Scientist: A tryptophan on one of the target's helices is touched by both helices of our 65-residue minibinder. The target is a winged helix-turn-helix transcriptional regulator from Rhodobacterales.

Target sequence: MKQDQKPRPRQLTSFVTFRLARLQASLNAQATAILKANSGLSLVEWRILQTLEWFEFNTLKQLSDVTEIDKGQLSRKIAAMVDKGLLEQTPDDLDKRVQHLNLTQRARDICAKAVPIMQARQDHLLKDVSKDDLEEFYKVIAKLEAASKTREIP

Starting binder: DEDFYSLSWEEMKELFKKLRREFEEKYGIDPKKSSKDPEADKAIKKFLKKLYRIMESHMGLFSKS

Colleague: That is the target's Trp54. All structures and binding effects here are computed, not measured, and may be mistaken. Mutations are always in the binder, and the residues they contact are the target's.

Scientist: The binder's Glu56, in helix 2, forms a salt bridge with Arg47. Its Phe62, in the tail, rests on Gln24 and Leu27, with backbone hydrogen bonds to Asn28 and Arg47. After Glu56Lys and Phe62Lys, does binding go down?

Colleague: Yes, predicted binding drops sharply. Lys56 finds no steady partner, and Lys62 lies against Arg121 instead. Adding two positive charges near the target's arginines is probably unfavorable.

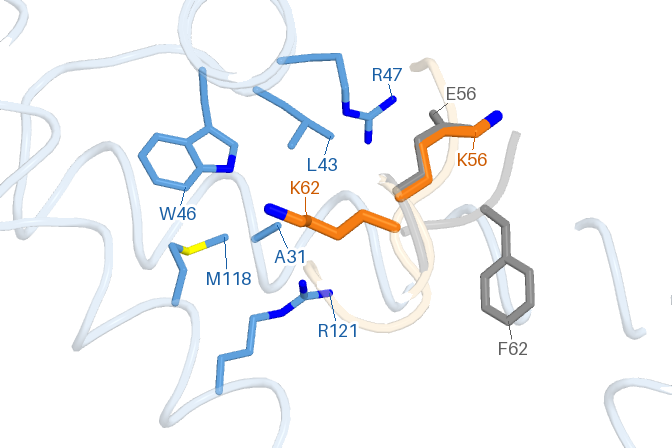
Glu56Lys and Phe62Lys near the target's Arg47 and Arg121, with the old binder overlaid on the new pose; old side chains are gray, new ones orange and target residues blue. Throughout, dashed lines are the polar contacts of just the one model drawn; the description keeps to bonds found in a majority of the models.

Scientist: In helix 1, Lys13 pairs with Glu53 and touches Trp54, while Phe16 covers Trp54 and Phe55. The tail's Gly60 hydrogen-bonds to Arg121 through its backbone. Is Lys13Tyr, Phe16Lys and Gly60Ala better, worse or the same?

Colleague: Far worse, by prediction, with no reliable placement on the target. Losing a salt bridge and putting charge against aromatic rings could both contribute.

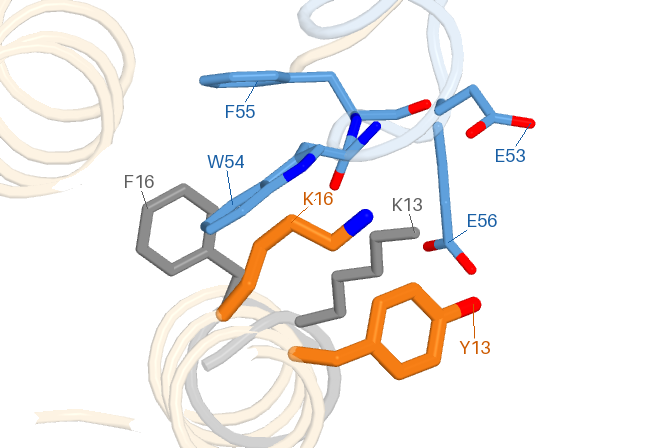
Lys13Tyr and Phe16Lys overlaid on the earlier pose, by the target's Glu53, Trp54 and Phe55.

Scientist: Leu48, in helix 2, sits against Phe55, Phe57 and Val66. Does Leu48His, together with Phe16Leu at the neighboring aromatic patch, make a weaker or stronger partner?

Colleague: Much weaker, the prediction suggests, and its position is uncertain. Polar histidine may suit that greasy surface poorly, though the smaller Leu16 could also be responsible.

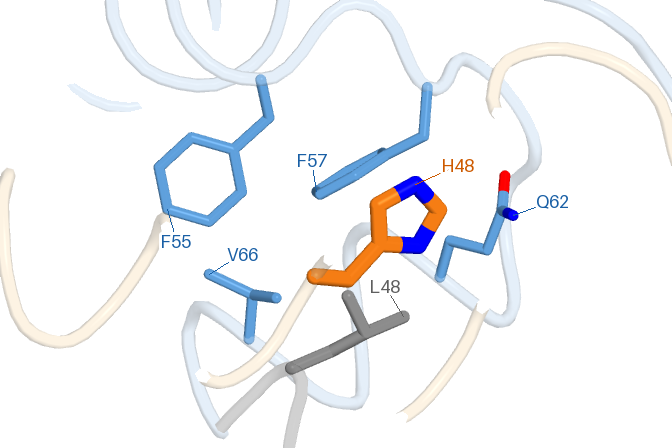
Leu48His beside the target's Phe55, Phe57 and Val66.

Scientist: Trp9, in helix 1, spans Trp46, Trp54, Val115, Met118 and Gln119. How would Trp9His change engagement, along with Gly60Asp and Phe62His in the tail?

Colleague: It weakens predicted engagement. His9 hydrogen-bonds to Gln50 and Trp54 but covers less surface. Asp60 only grazes Arg121 and Gln122, and His62 has no lasting contact, so the loosened tail may share the blame.

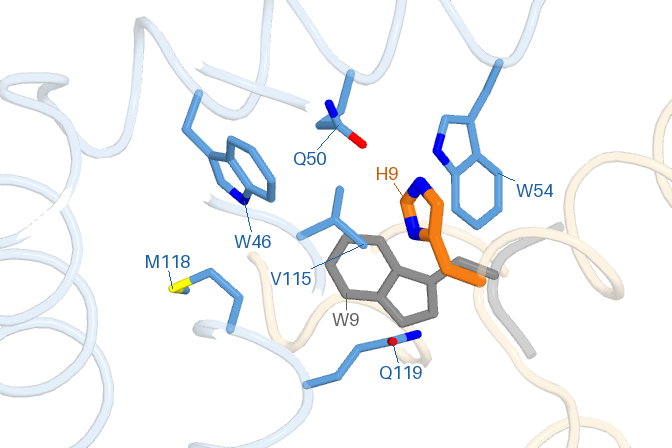
Trp9His among the target's Trp46, Gln50, Trp54 and Val115.

Scientist: Lys17, in helix 1, only brushes the target's Glu56, while Met55, in helix 2, nestles against Gln50, Thr51 and Trp54. Does binding fall after Lys17Phe and Met55Lys?

Colleague: Yes, steeply in the prediction, and no dependable pose emerges. Burying a lysine where methionine fits seems the likelier cost, but the two mutations aren't separated.

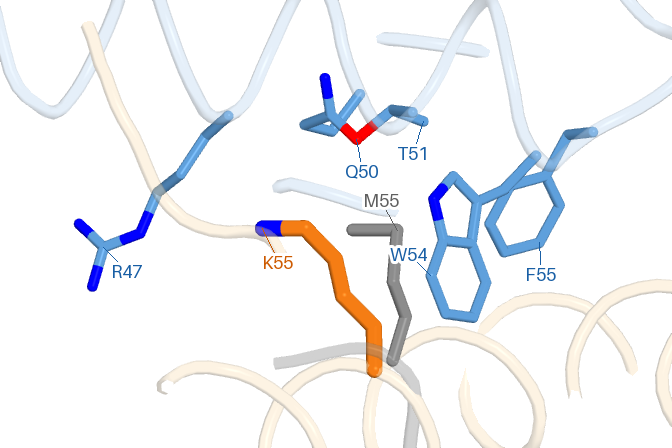
Met55Lys overlaid on the earlier pose, near the target's Gln50, Thr51 and Trp54.

Scientist: Lys32, in the loop between the helices, touches the target's Glu56 and makes a backbone hydrogen bond to Gln62. Lys49, in helix 2, pairs with Glu68. How do Lys32Asn and Lys49Arg compare with the starting design?

Colleague: Better, by prediction, so this becomes the best design so far and both mutations carry forward. Asn32 keeps the old contacts and adds a hydrogen bond to the target's Glu56. Arg49 keeps the salt bridge while reaching Val66 and the backbone of Asp65, plausibly because its broad tip offers more hydrogen-bond donors. Either mutation could supply the gain.

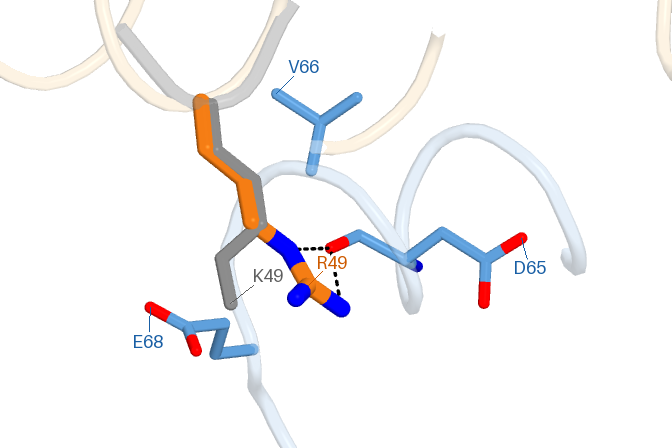
Lys49Arg with the target's Asp65, Val66 and Glu68.

Scientist: Phe4, near the binder's start, has no steady contact, and the tail's Leu61 leans on Leu43. Do Phe4Ile and Leu61Ile make a weaker or stronger partner?

Colleague: Neither, according to the prediction, so they aren't kept. Ile4 stays free and Ile61 still meets Leu43, which apparently accepts either nonpolar shape.

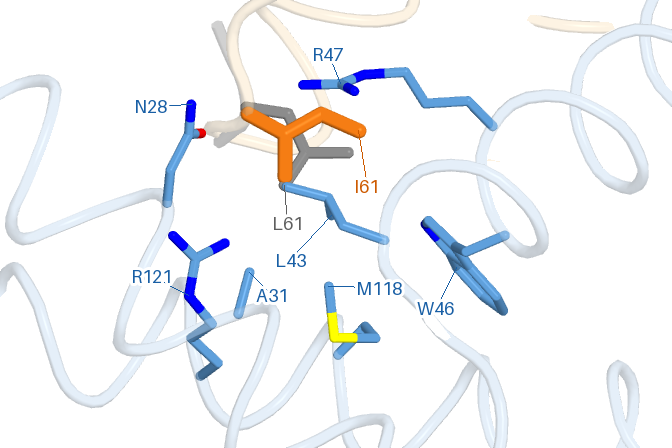
Leu61Ile near the target's Leu43, Trp46 and Arg47.

Scientist: What do Phe16Leu, Lys17Glu and Phe62Leu do to engagement? They replace the ring on Trp54 and Phe55, the lysine near the target's Glu56, and the ring on Gln24 and Leu27.

Colleague: They greatly weaken predicted engagement. Leu16 keeps Trp54 but loses Phe55, Glu17 sits near the like-charged Glu56, and Leu62 scarcely reaches Asn28. Thinner packing and repulsion probably add up.

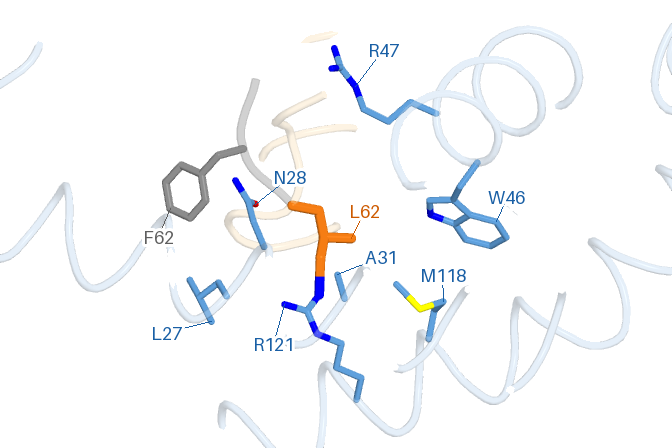
Phe62Leu near the target's Leu27, Asn28 and Arg47.

Scientist: Ser65, the binder's last residue, just grazes Gln24. With Ser65Gln, plus Trp9Tyr in the pocket between Trp54 and Val115, does binding go down?

Colleague: No, predicted binding stays about level, and neither is adopted here. Tyr9 hydrogen-bonds to Gln50 and Trp54 and still touches Val115, perhaps offsetting lost contact with Trp46, Met118 and Gln119. Gln65 remains marginal.

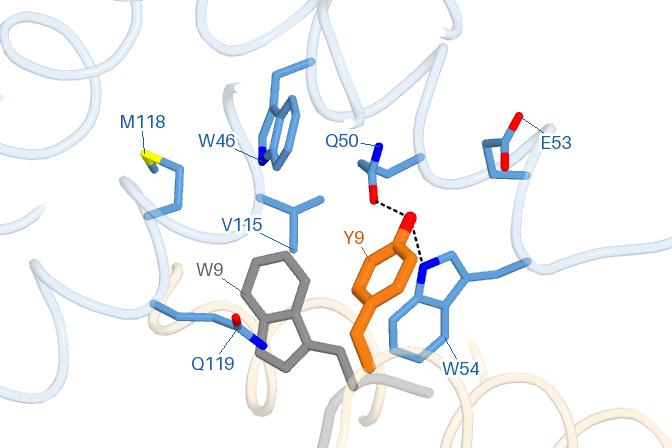
Trp9Tyr beside the target's Trp46, Gln50, Trp54 and Val115.

Scientist: Leu51, in helix 2, rests on Phe55. Take Leu51Phe with Trp9Tyr, plus Phe62Thr at the Gln24 and Leu27 contact. Is that better, worse or the same?

Colleague: Far worse, as computed. Tyr9 makes its hydrogen bonds and Phe51 still meets Phe55, but Thr62 hardly touches the target. The binder's Arg20 also loses its hydrogen bond to the Trp54 backbone. Since Tyr9 is tolerated in the previous design, suspicion falls on the other two.

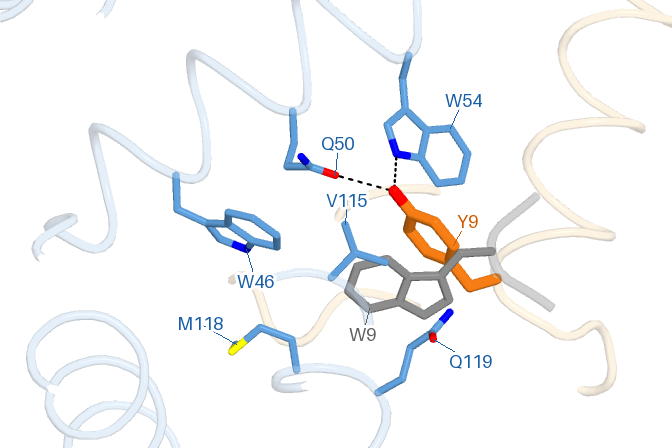
Trp9Tyr with the target's Gln50, Trp54, Val115 and Gln119.

Scientist: That Arg20, in helix 1, also forms a salt bridge with the target's Glu56, which Lys17 brushes. Do Lys17Met and Arg20Tyr, with Phe62Gln in the tail, give a weaker or stronger partner?

Colleague: A much weaker one is predicted. Met17 has no stable contact, Tyr20 merely skims the target's Phe55 to Phe57, and the binder's Gln62 grazes Gln122. Tyrosine cannot replace arginine's charge pairing, which is one likely cost.

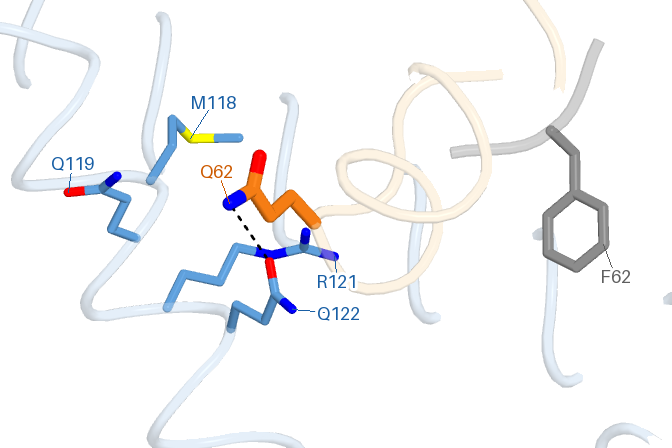
Phe62Gln near the target's Arg121 and Gln122, with the old binder overlaid on the new pose.

Scientist: How does engagement change with Trp9Tyr, against Trp54, and Leu61Ile, against Leu43?

Colleague: Predicted engagement is essentially unchanged. Tyr9 again bonds to Gln50 and Trp54, and Ile61 holds Leu43. Both look like even trades, and the best design so far stands.

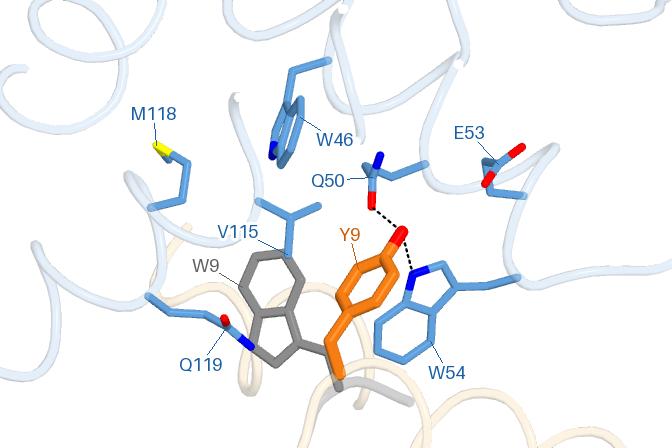
Trp9Tyr facing the target's Gln50, Trp54 and Val115.

Scientist: In the tail, Gly60's backbone now bonds to Arg121 and Gln122, Phe62 lies on Gln24 and Leu27, and Lys64 brushes Gln73. Does binding drop after Gly60Tyr, Phe62Thr and Lys64Gln?

Colleague: No, it stays roughly level in the prediction, so these aren't retained. Tyr60 keeps the Arg121 bond and spreads over Gln122, Leu125 and Leu126. Thr62 touches Gln24 and hydrogen-bonds to Asn28, while Gln64 contributes little contact. These new interactions may compensate for the missing phenylalanine.

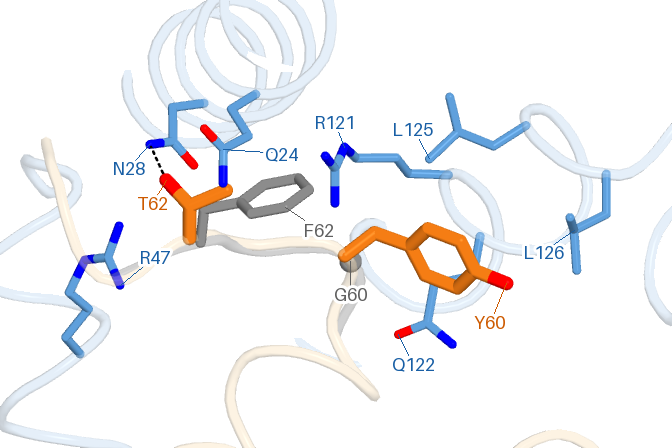
Gly60Tyr and Phe62Thr with the target's Gln24, Asn28, Gln122, Leu125 and Leu126.

Scientist: Lys13 lies along Trp54, and Leu51 on Phe55. How do Lys13Phe and Leu51Ile rate against the best design so far?

Colleague: Far worse, by prediction, with no trustworthy pose. Greasier or differently branched side chains evidently needn't fit better, but there are no contacts to show which one is at fault.

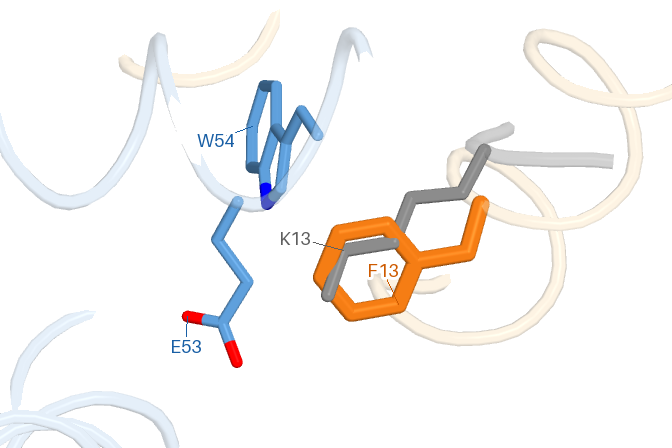
Lys13Phe by the target's Glu53 and Trp54.

Scientist: Leu48 covers Phe55, Phe57 and Val66, and Arg49 reaches Asp65, Val66 and Glu68. Are we looking at a weaker or stronger partner with Leu48Glu and Arg49Leu?

Colleague: Far weaker, the modelling suggests, and it cannot be placed with confidence. The pair puts an acid against nonpolar surface and takes a positive charge away from acids, probably a double mismatch.

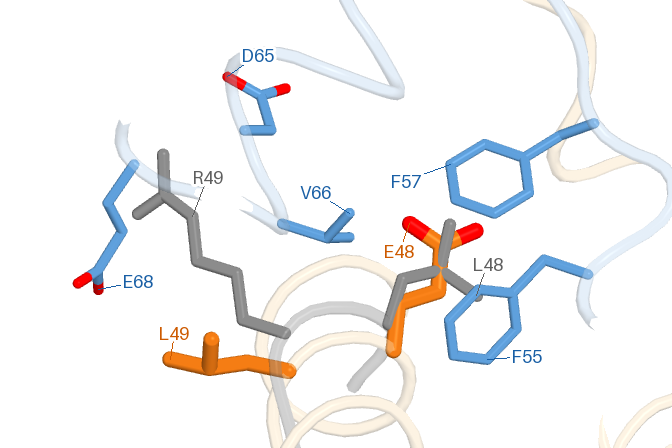
Leu48Glu and Arg49Leu beside the target's Phe55, Phe57, Asp65, Val66 and Glu68.

Scientist: What happens to engagement if Arg49Leu, at the Glu68 salt bridge, comes with Lys13Val on Trp54 and Lys64Arg near Gln73?

Colleague: Predicted engagement weakens. Val13 still touches Trp54, and Arg64 finds no steady partner. Leu49 keeps contact with Val66 and Glu68 but loses the salt bridge and the Asp65 backbone bond, suggesting that packing alone is insufficient there.

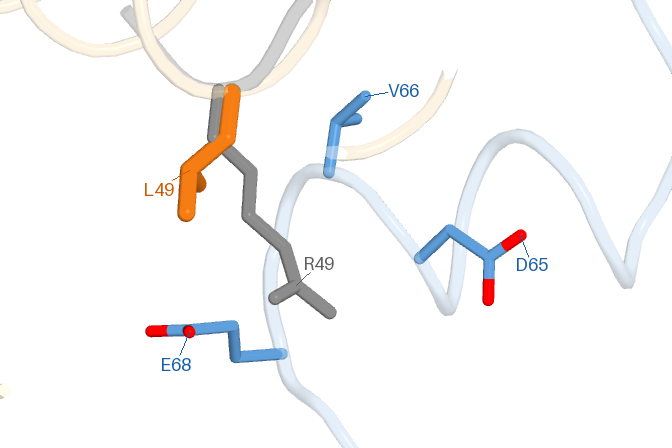
Arg49Leu near the target's Asp65, Val66 and Glu68.

Scientist: The binder's Glu56 still pairs with Arg47. After Glu56Leu, with Trp9Tyr in the Trp54 pocket and Ser65Gln near Gln24, does binding go down?

Colleague: No, predicted binding goes up, and all three enter the best design so far. Tyr9 makes its usual hydrogen bonds, Gln65 skims Arg47, and Leu56 lies against that arginine. Trp9Tyr and Ser65Gln together are neutral, so Glu56Leu appears to make the difference in this background. Leucine may gain more from arginine's hydrocarbon stem than glutamate does from its charge.

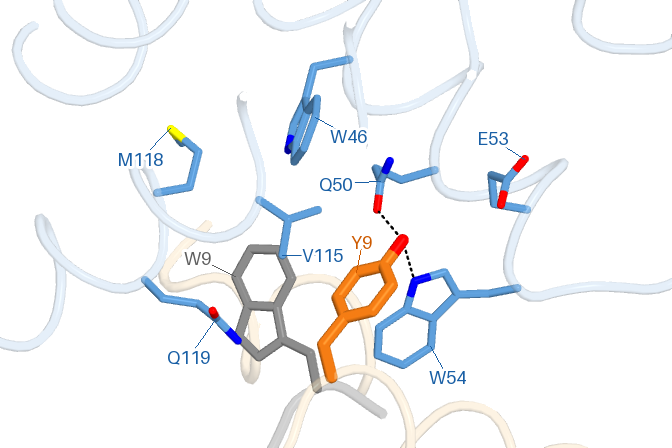
Trp9Tyr among the target's Gln50, Glu53, Trp54 and Val115.

Scientist: Near the binder's start, Tyr5 has no steady contact. Leu56 rests on Arg47, and Gly60's backbone holds Arg121 and Gln122. Is Tyr5Phe, Leu56Phe and Gly60Thr better, worse or the same?

Colleague: Far worse, as modelled. Phe5 stays free, Phe56 loses Arg47, and Thr60 touches Gln122 without the backbone bonds. The ring may be too bulky at 56, or branched threonine may distort the tail.

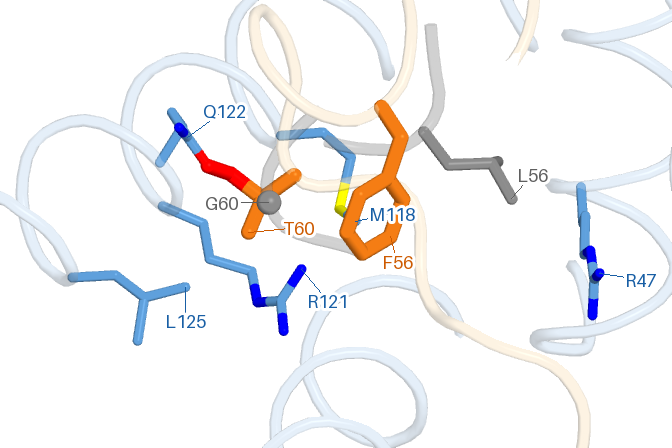
Leu56Phe and Gly60Thr near the target's Arg47, Arg121 and Gln122.

Scientist: Along helix 2, Lys45 touches Asp65, Arg49 pairs with Glu68, and Met55 fits against Gln50, Thr51 and Trp54. Do Lys45Tyr, Arg49Leu and Met55Thr make a weaker or stronger partner?

Colleague: Much weaker, by prediction, with no convincing pose. Two positive charges disappear beside the target's acids, and threonine is probably too short to fill methionine's place.

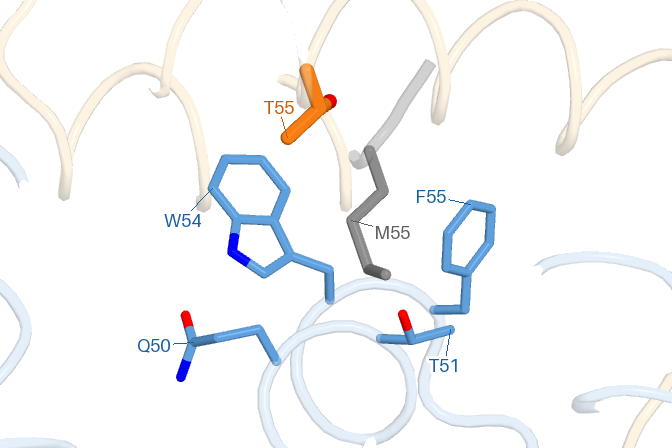
Met55Thr by the target's Gln50, Thr51, Trp54 and Phe55.

Scientist: Which design comes out best overall?

Colleague: The one carrying Trp9Tyr, Lys32Asn, Lys49Arg, Glu56Leu and Ser65Gln. It has a confidently modelled interface and is predicted to bind far better than the start.

Final binder: DEDFYSLSYEEMKELFKKLRREFEEKYGIDPNKSSKDPEADKAIKKFLRKLYRIMLSHMGLFSKQ

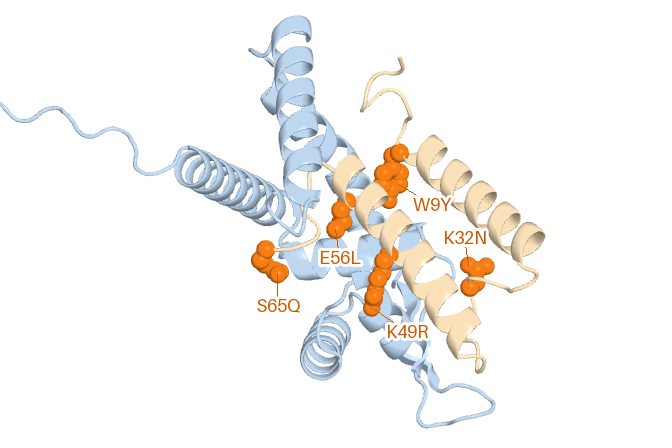
The final complex, with the target pale blue, the binder pale orange and the changed side chains as orange spheres.

Scientist: So what does this target want from a binder?

Colleague: The predictions favor close nonpolar packing on the target's Trp54, Phe55 and Phe57, supplied by the binder's Met12, Phe16, Leu48, Leu51, Met55 and Met59, with tyrosine or tryptophan at 9. At the acidic edge, they favor the binder's Lys13 near Glu53, Arg20 and Asn32 near Glu56, and Arg49 near Glu68. Facing the target's Arg47, leucine at 56 is preferred. In the tail, Gly60 and Phe62 serve well, though tyrosine and threonine there are tolerated together.

They disfavor charged or polar replacements at 16, 48 and 55, stripping positive charge from the acidic edge, and adding lysines near the target's arginines. Every design combines mutations, so these preferences for individual positions remain inferences.